A helix lying beside an exposed strand poses a mixed chemical problem. A binder must satisfy backbone hydrogen bonds, cover hydrophobic side chains and accommodate charged ones, all in a single orientation. Here that surface belongs to a DF family (seleno)protein from Microbacterium, and the binder is a nanobody. All structures and binding effects below are model predictions, and experiments might show something different.

Target sequence: MNIELLHIAGCPSWVEAGRRVSEALREAGHDGAVLRYRLIQTEEDAAAVQFAGSPTITLNGNDLFPGSDRSDDLACRVYNTPAGLAGMPTVEQIREAITAYVD

Starting nanobody: QVQLVESGGGSVQPGESLRLSCQASGRTFSNLEIAWYRQAPGKQRELVARITPGSFMAYGDSAWGRFTISRDNTRNTVYLQMTSLNVEDTAVYYCNGLDVLELARGEPEPYWGRGTQVTVSS

Computed backbone of the complex, before any changes:
């Protein structure tokens, strides 16, 4: 299981998003997983992966949130959460996405 | 209050290894998320690795595949094992601590060590 957090320098939420990923993995029973942070600097970097705005969380190279609220540019991503629009998904949203992916 | 003291820095040749230690004193090591950051001359401080109280590990690009973070709760210490060092790893390495209970309440106060120098030169 390869889990990566893709981010740009201009969007500050990536550290906290990484913490949420770690908690979601623990709650989903994947305690042995290791997170890699990947800095996206150019459009060429972004084109080589499934980058959809910062932060993007990928599982085995696939965006965990492949629907709406994507950004095609090197920009901050907006997520719909139960508390409104936010710069990162909630722990529960990440956990549910991981669980749905591995089913 | 928490104090963080780094050790293990030094001068090595390319390809060699070093192990850095971050020892915490004061209360509640078991609630600390510990991270290693580094800052090279003329560059911004960057995340190297992070380890949670539950031993979840995360790595930045500079560390991936070469460095390993670990923690020893009986010694209140977090380690960074660095292998395959190259000249671009020359930096001051800083230990950073955050109490995860304070973070959950939205009241985190970061603790920083004074840093330990790592120099890689041929």

Numbering runs sequentially along each chain, without an antibody scheme. At the start, the binder's CDR2 residues Met57 and Tyr59 pair with the target strand backbone at Leu35 and Tyr37. Binder Glu33 and Asp61 form salt bridges with target Arg19 and Arg36, while framework Leu47 and Trp64 add packing. Each candidate is compared with the parent, the best design so far, and its mutations carry forward only if it becomes the new parent.

## Candidate 1: position 50

If the binder is edited by Arg50Tyr, it is predicted to bind about as strongly. In CDR2, Arg50 hydrogen-bonds to target Tyr37 but sits near the like charge of target Arg19. Tyr50 instead packs against and hydrogen-bonds to target Asp69 in a different pose, so the tie says little about relieving that repulsion.

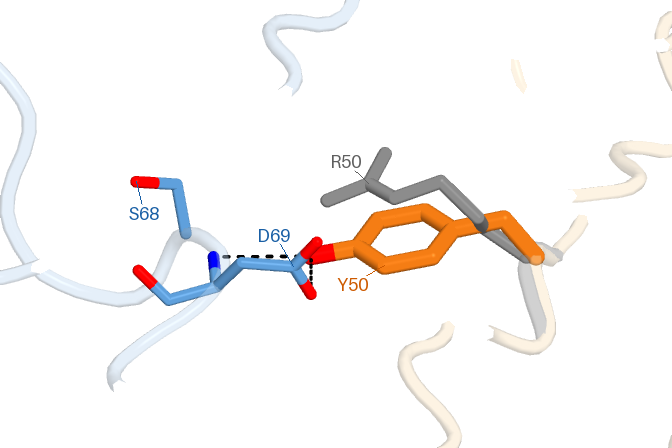
Arg50Tyr near target Ser68 and Asp69, overlaid on the new pose, with the old side chain gray, the new one orange and target residues blue. Dashes in these pictures mark polar contacts in a single prediction; only those that persist from model to model count as bonds in the text.

## Candidate 2: positions 33 and 98

Here Glu33Gln + Leu98Glu is examined. Predicted binding is greatly diminished, and no reliable pose emerges. Glutamine removes the charge behind the CDR1 salt bridge to target Arg19, which Leu98 in CDR3 only grazes. The new acid evidently fails to compensate, though either mutation could be responsible.

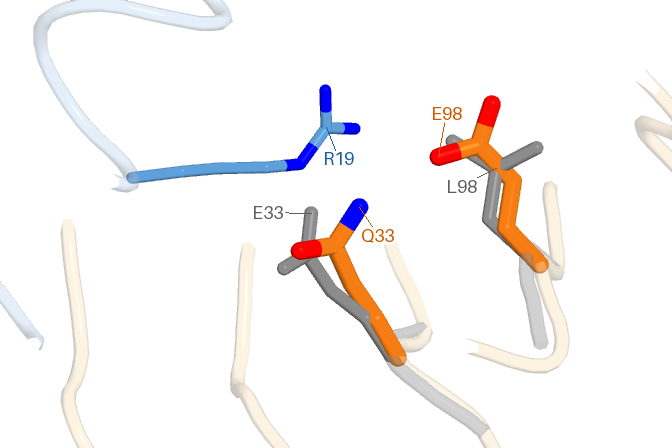
Glu33Gln + Leu98Glu on the parent's pose, beside target Arg19.

## Candidate 3: positions 56 and 57

For the Phe56Tyr + Met57Phe variant, the modelled interface binds far worse. Binder Phe56 rests on target Ser22, Leu25 and Leu35, and Met57 pairs with the Leu35 backbone. The variant has no dependable placement. Added bulk may crowd this stretch of CDR2, but the two effects cannot be separated.

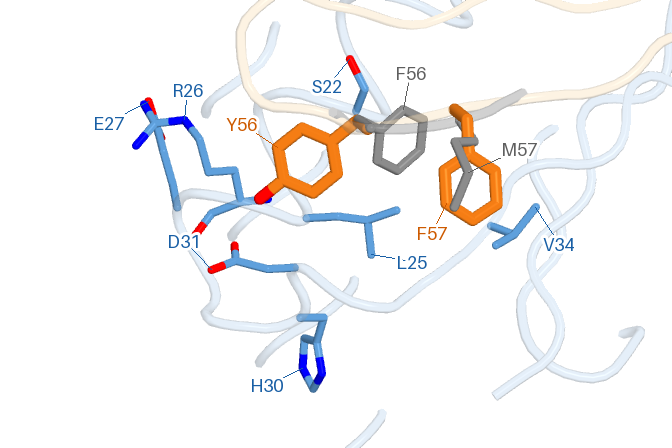
Phe56Tyr + Met57Phe on the parent's pose, near target Ser22, Leu25 and Val34.

## Candidate 4: position 98

With Leu98Phe, the binder is predicted to bind much less strongly. Leucine makes only glancing contact with target Arg19, yet the phenylalanine variant cannot be docked with confidence. That small contact does not explain the loss; perhaps a rigid ring fits poorly here.

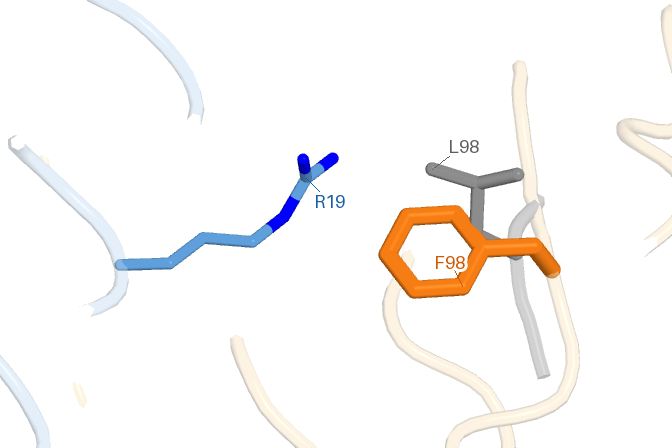
Leu98Phe on the parent's pose, beside target Arg19.

## Candidate 5: position 50

Next comes Arg50Ile. Computed binding falls sharply, leaving the pose uncertain. Isoleucine removes the positive charge near target Arg19, but it cannot replace the hydrogen bond to target Tyr37. Arginine's reach and polarity may be worth more than the repulsion costs.

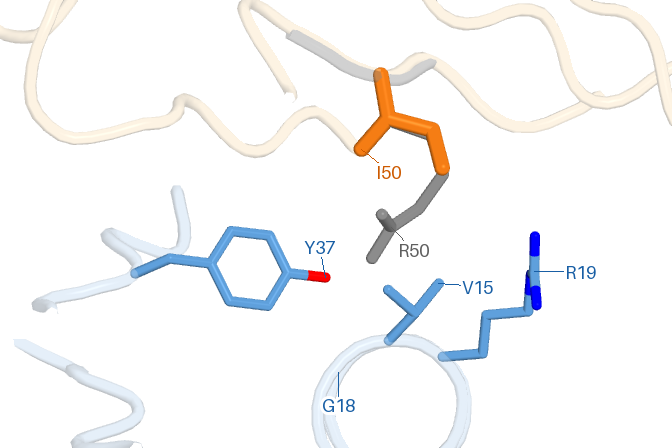
Arg50Ile on the parent's pose, near target Gly18, Arg19 and Tyr37.

## Candidate 6: positions 56 and 58

For Phe56Tyr + Ala58Leu, the predicted interface is far weaker and has no settled geometry. Binder Ala58 lies against target Leu35 and Tyr37, where leucine may lack room. However, both candidates containing Phe56Tyr have fared badly, so a hydroxyl near target Leu25 is also a suspect.

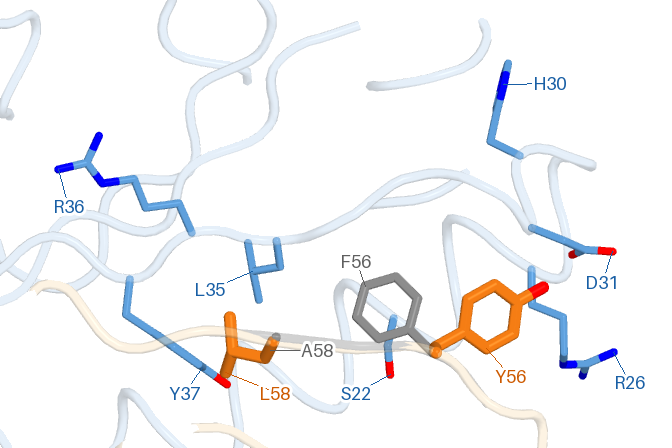
Phe56Tyr + Ala58Leu on the parent's pose, near target Ser22, Leu35 and Tyr37.

## Candidate 7: positions 59 and 103

If the binder receives Tyr59Ile + Leu103Phe, it is expected to bind less strongly. Binder Tyr59 covers target Val34 and pairs with the backbone of Leu35 and Tyr37, while Leu103 in CDR3 just brushes target Arg19. No trustworthy pose remains. Isoleucine retains the backbone groups, so lost ring packing or the larger CDR3 residue may be the cause.

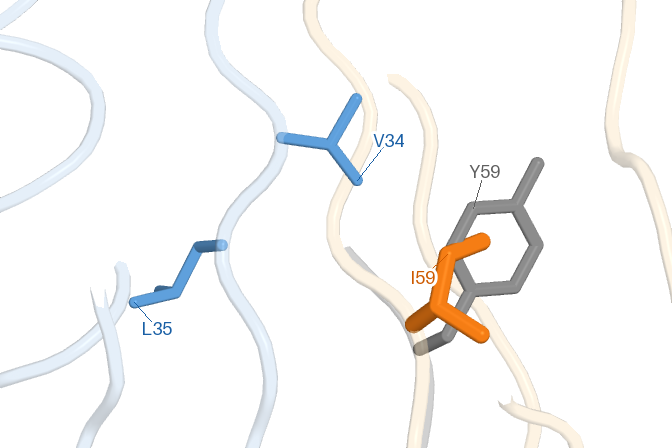
Tyr59Ile beside target Val34 and Leu35.

## Candidate 8: position 56

Here Phe56Ile is examined. Predicted binding is enhanced, and this becomes the parent. Isoleucine keeps contact with target Ser22 and Leu25, gives up Leu35, and reaches Arg26 and Asp31. Binder Arg50 gains a hydrogen bond to target Ser22, and Met57 gains a backbone bond to target Ala33. The smaller hydrophobic side chain may let CDR2 settle more closely.

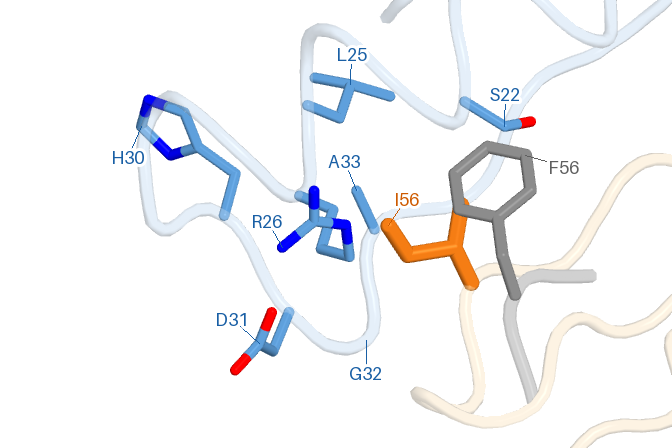
Phe56Ile among target Ser22, Leu25, Arg26 and Asp31.

## Candidate 9: positions 50 and 59

For the Arg50Tyr + Tyr59Phe variant, the modelled interface binds worse. Tyr50 preserves arginine's current hydrogen bonds to target Gly18, Ser22 and Tyr37, and Phe59 keeps the strand contacts. The binder's own Tyr37 even gains a hydrogen bond to target Arg19. However, binder Leu47 leaves target Trp14, and Asp61 loses its bond to the target Leu39 backbone. These framework losses may outweigh the gain, though neither mutation can be singled out.

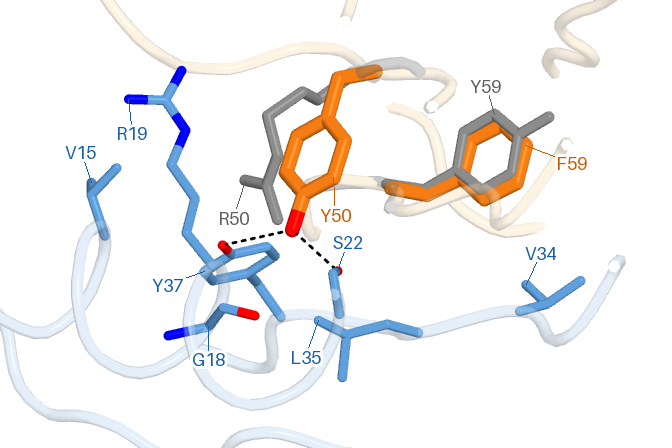
Arg50Tyr + Tyr59Phe near target Gly18, Arg19, Ser22, Val34 and Tyr37.

## Candidate 10: positions 59 and 98

With Tyr59Ala + Leu98Phe, the binder is predicted to bind far less strongly and finds no convincing pose. Alanine removes the ring covering target Val34, while phenylalanine adds bulk near target Arg19. Leu98Phe alone was already very damaging in the earlier parent, so the cost of alanine remains unknown.

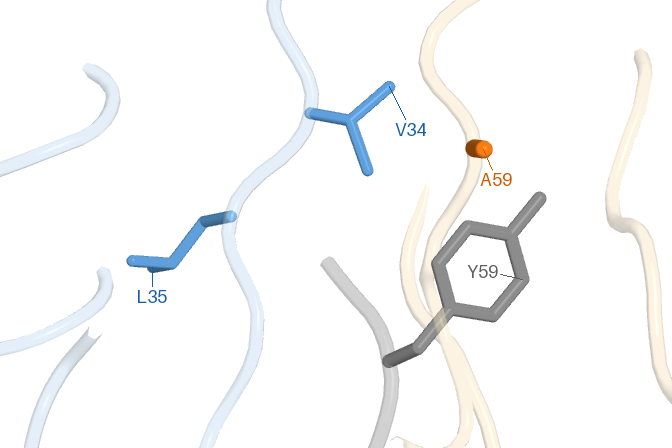
Tyr59Ala on the parent's pose, beside target Val34 and Leu35.

## Candidate 11: position 50

Arg50Ile is now examined in the Ile56 parent. Computed binding is diminished. Arginine packs along target Arg19 and hydrogen-bonds to Ser22, Tyr37 and the Gly18 backbone, whereas isoleucine merely packs against Tyr37. This suggests again that the position needs a long side chain capable of hydrogen bonding.

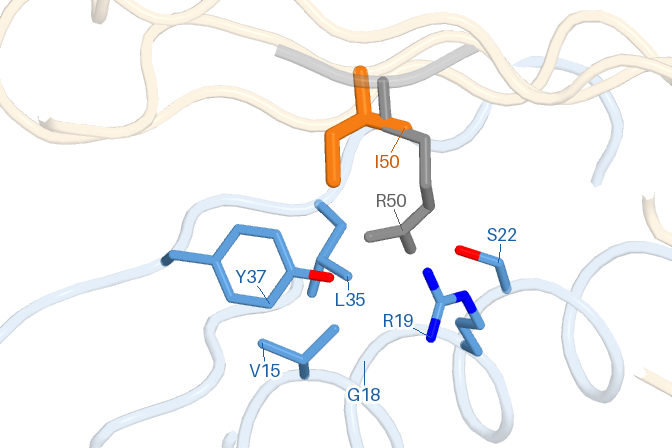
Arg50Ile near target Gly18, Arg19, Ser22 and Tyr37.

## Candidate 12: positions 33 and 57

For Glu33Asp + Met57Lys, the predicted interface binds better, and both mutations enter the parent. The shorter Asp33 retains the salt bridge to target Arg19. Lys57 keeps the backbone bond to target Leu35 but loses methionine's contacts with Ala33 and Val34, while binder Ile56 withdraws from target Leu25 and Arg26. These changes do not explain the gain, and neither mutation can claim it alone.

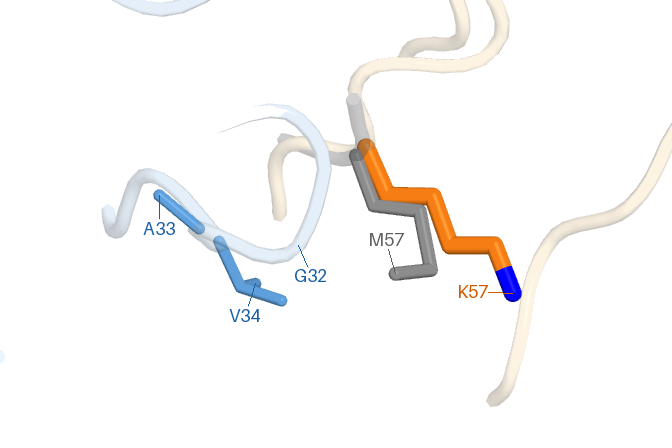
Met57Lys near target Gly32, Ala33 and Val34.

## Candidate 13: position 52

If the binder is edited by Thr52Ser, it is predicted to bind more strongly, making this the new parent. Both side chains lie in CDR2 at the fringe of target Ser22, and binder Asp61 loses a backbone bond to target Tyr37. Removing a methyl group may ease the loop's fit, but the contacts offer no clear explanation.

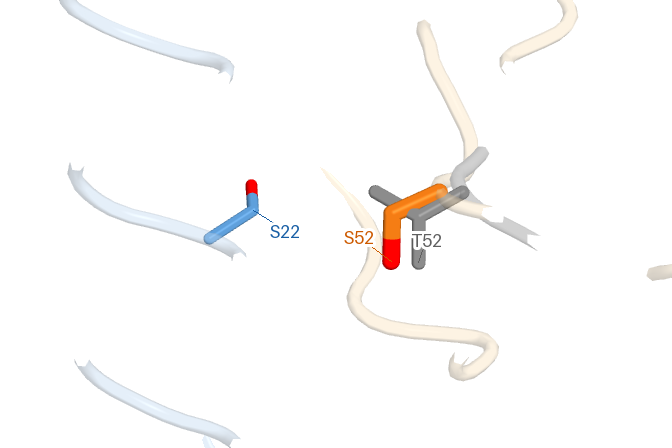
Thr52Ser beside target Ser22.

## Candidate 14: position 57

Here Lys57His is examined. Modelled binding is greatly diminished. Binder Lys57 pairs with the target Leu35 backbone, whereas His57 has no persistent target contact and the nanobody docks differently. A side chain can evidently matter even when its residue's contact runs through the backbone.

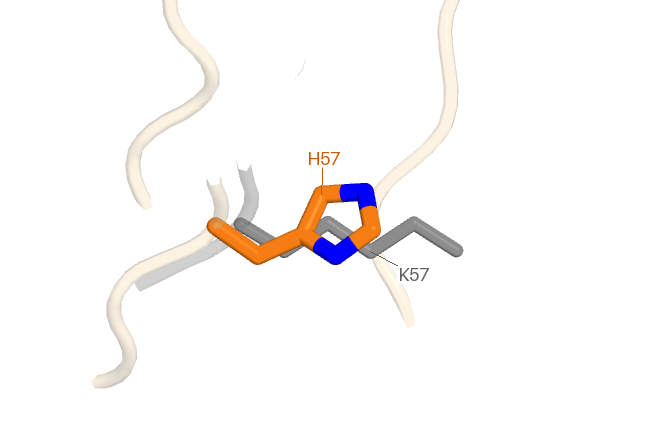
Lys57His overlaid on the new pose, with no target residue close enough to draw.

## Candidate 15: positions 33 and 52

For the Asp33Ser + Ser52Arg variant, the computed interface binds far worse. The salt bridge from binder Asp33 to target Arg19 disappears and the pose changes. Ser33 now skims target Val78 and Leu85, and position 52 leaves target Ser22 to hydrogen-bond with Ser71. Losing the acid or adding a large cation near the helix could each displace the binder.

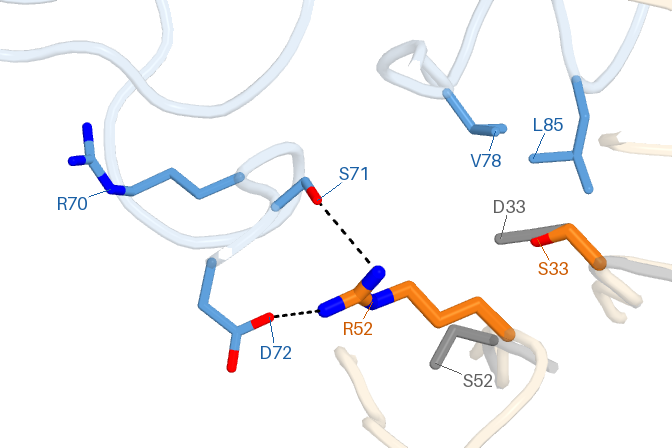
Asp33Ser + Ser52Arg overlaid on the new pose, near target Ser71, Val78 and Leu85.

## Candidate 16: position 104

With Ala104Arg, the binder is expected to bind about as strongly, so the parent stays. In CDR3, alanine makes no lasting target contact. Arginine forms salt bridges with target Glu27 and Glu92 and packs on Val91, but also approaches Arg95. Binder Ile56 and Lys57 gain contacts too, and Arg50 moves away from the charge of target Arg19. Repulsion from Arg95 and the cost of ordering an exposed side chain may cancel these benefits.

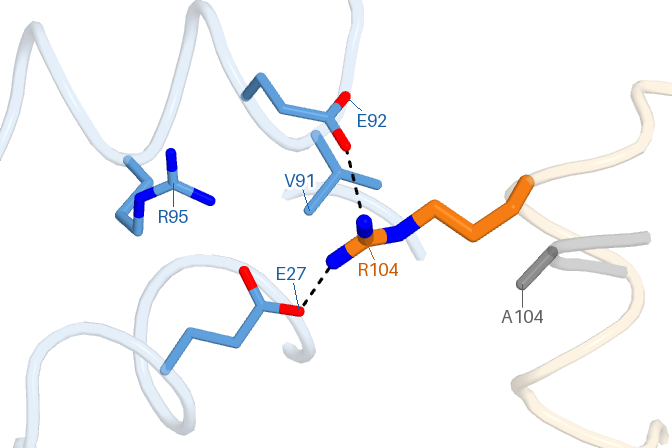
Ala104Arg overlaid on the new pose, near target Glu27, Val91, Glu92 and Arg95.

## Candidate 17: position 98

Here Leu98Ile is examined. Predicted binding is essentially unaffected, and leucine is retained. Both isomers pack against target Arg19. Together with the phenylalanine result, this suggests that size or aliphatic character matters more than branching.

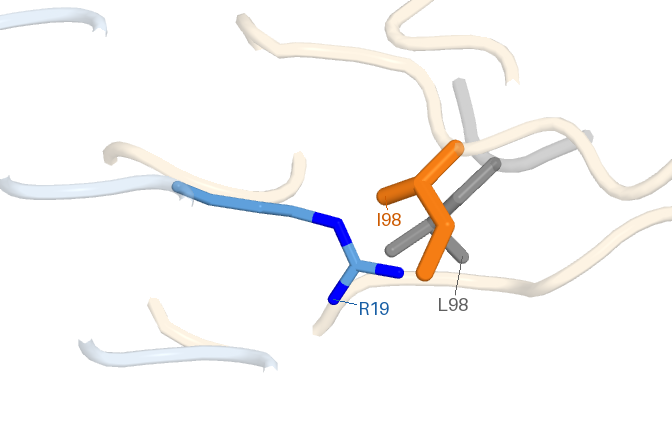
Leu98Ile beside target Arg19.

## Candidate 18: position 57

For the Lys57Thr variant, the modelled interface binds far worse. The backbone bond to target Leu35 is lost, the pose changes, and Thr57 has no stable partner. Threonine usually suits strands, so strand preference is an unlikely explanation. The tolerated residues, methionine and lysine, are both long, flexible and unbranched.

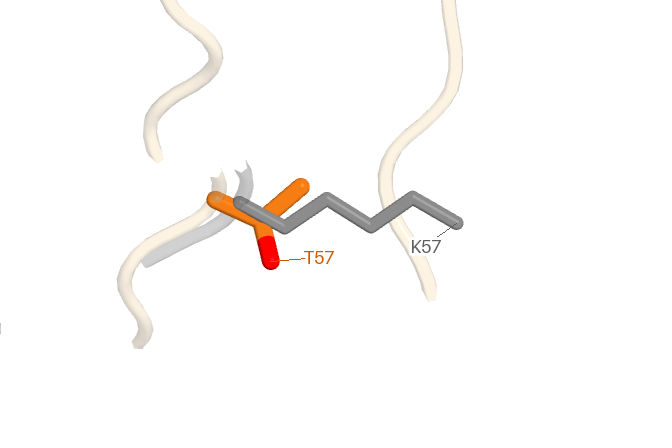
Lys57Thr overlaid on the new pose, with no target residue close enough to draw.

## What the predictions favor

The best design is candidate 13, carrying Glu33Asp + Thr52Ser + Phe56Ile + Met57Lys. It is predicted to bind far better than the starting nanobody, with a confidently modelled interface.

Final nanobody: QVQLVESGGGSVQPGESLRLSCQASGRTFSNLDIAWYRQAPGKQRELVARISPGSIKAYGDSAWGRFTISRDNTRNTVYLQMTSLNVEDTAVYYCNGLDVLELARGEPEPYWGRGTQVTVSS

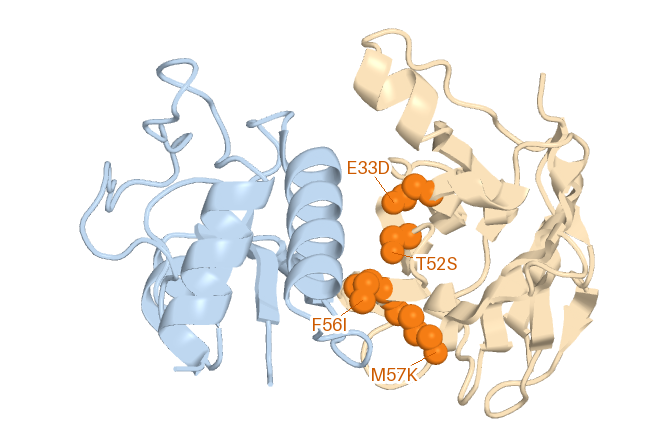
The final complex, with the target pale blue, the binder pale orange and the mutated side chains as orange spheres.

Along the target strand, the predictions favor backbone pairing through binder positions 57 and 59. Position 57 suits a long, flexible side chain, while the small Ala58 and aromatic Tyr59 are worth retaining, although both were changed only alongside other mutations. Framework Leu47, Asp61 and Trp64, never varied, extend the interface over target Trp14, Tyr37, Arg36 and Val34.

At the helix, the predictions favor surrounding target Arg19 with an acid at binder position 33, leucine or isoleucine at 98, and the hydrogen-bonding Arg50 despite its like charge. Near target Ser22, they prefer the smaller Ser52 and Ile56. They argue against isoleucine at 50, histidine or threonine at 57, phenylalanine at 98 and, less certainly, removing the acid at 33 or adding bulk to CDR2.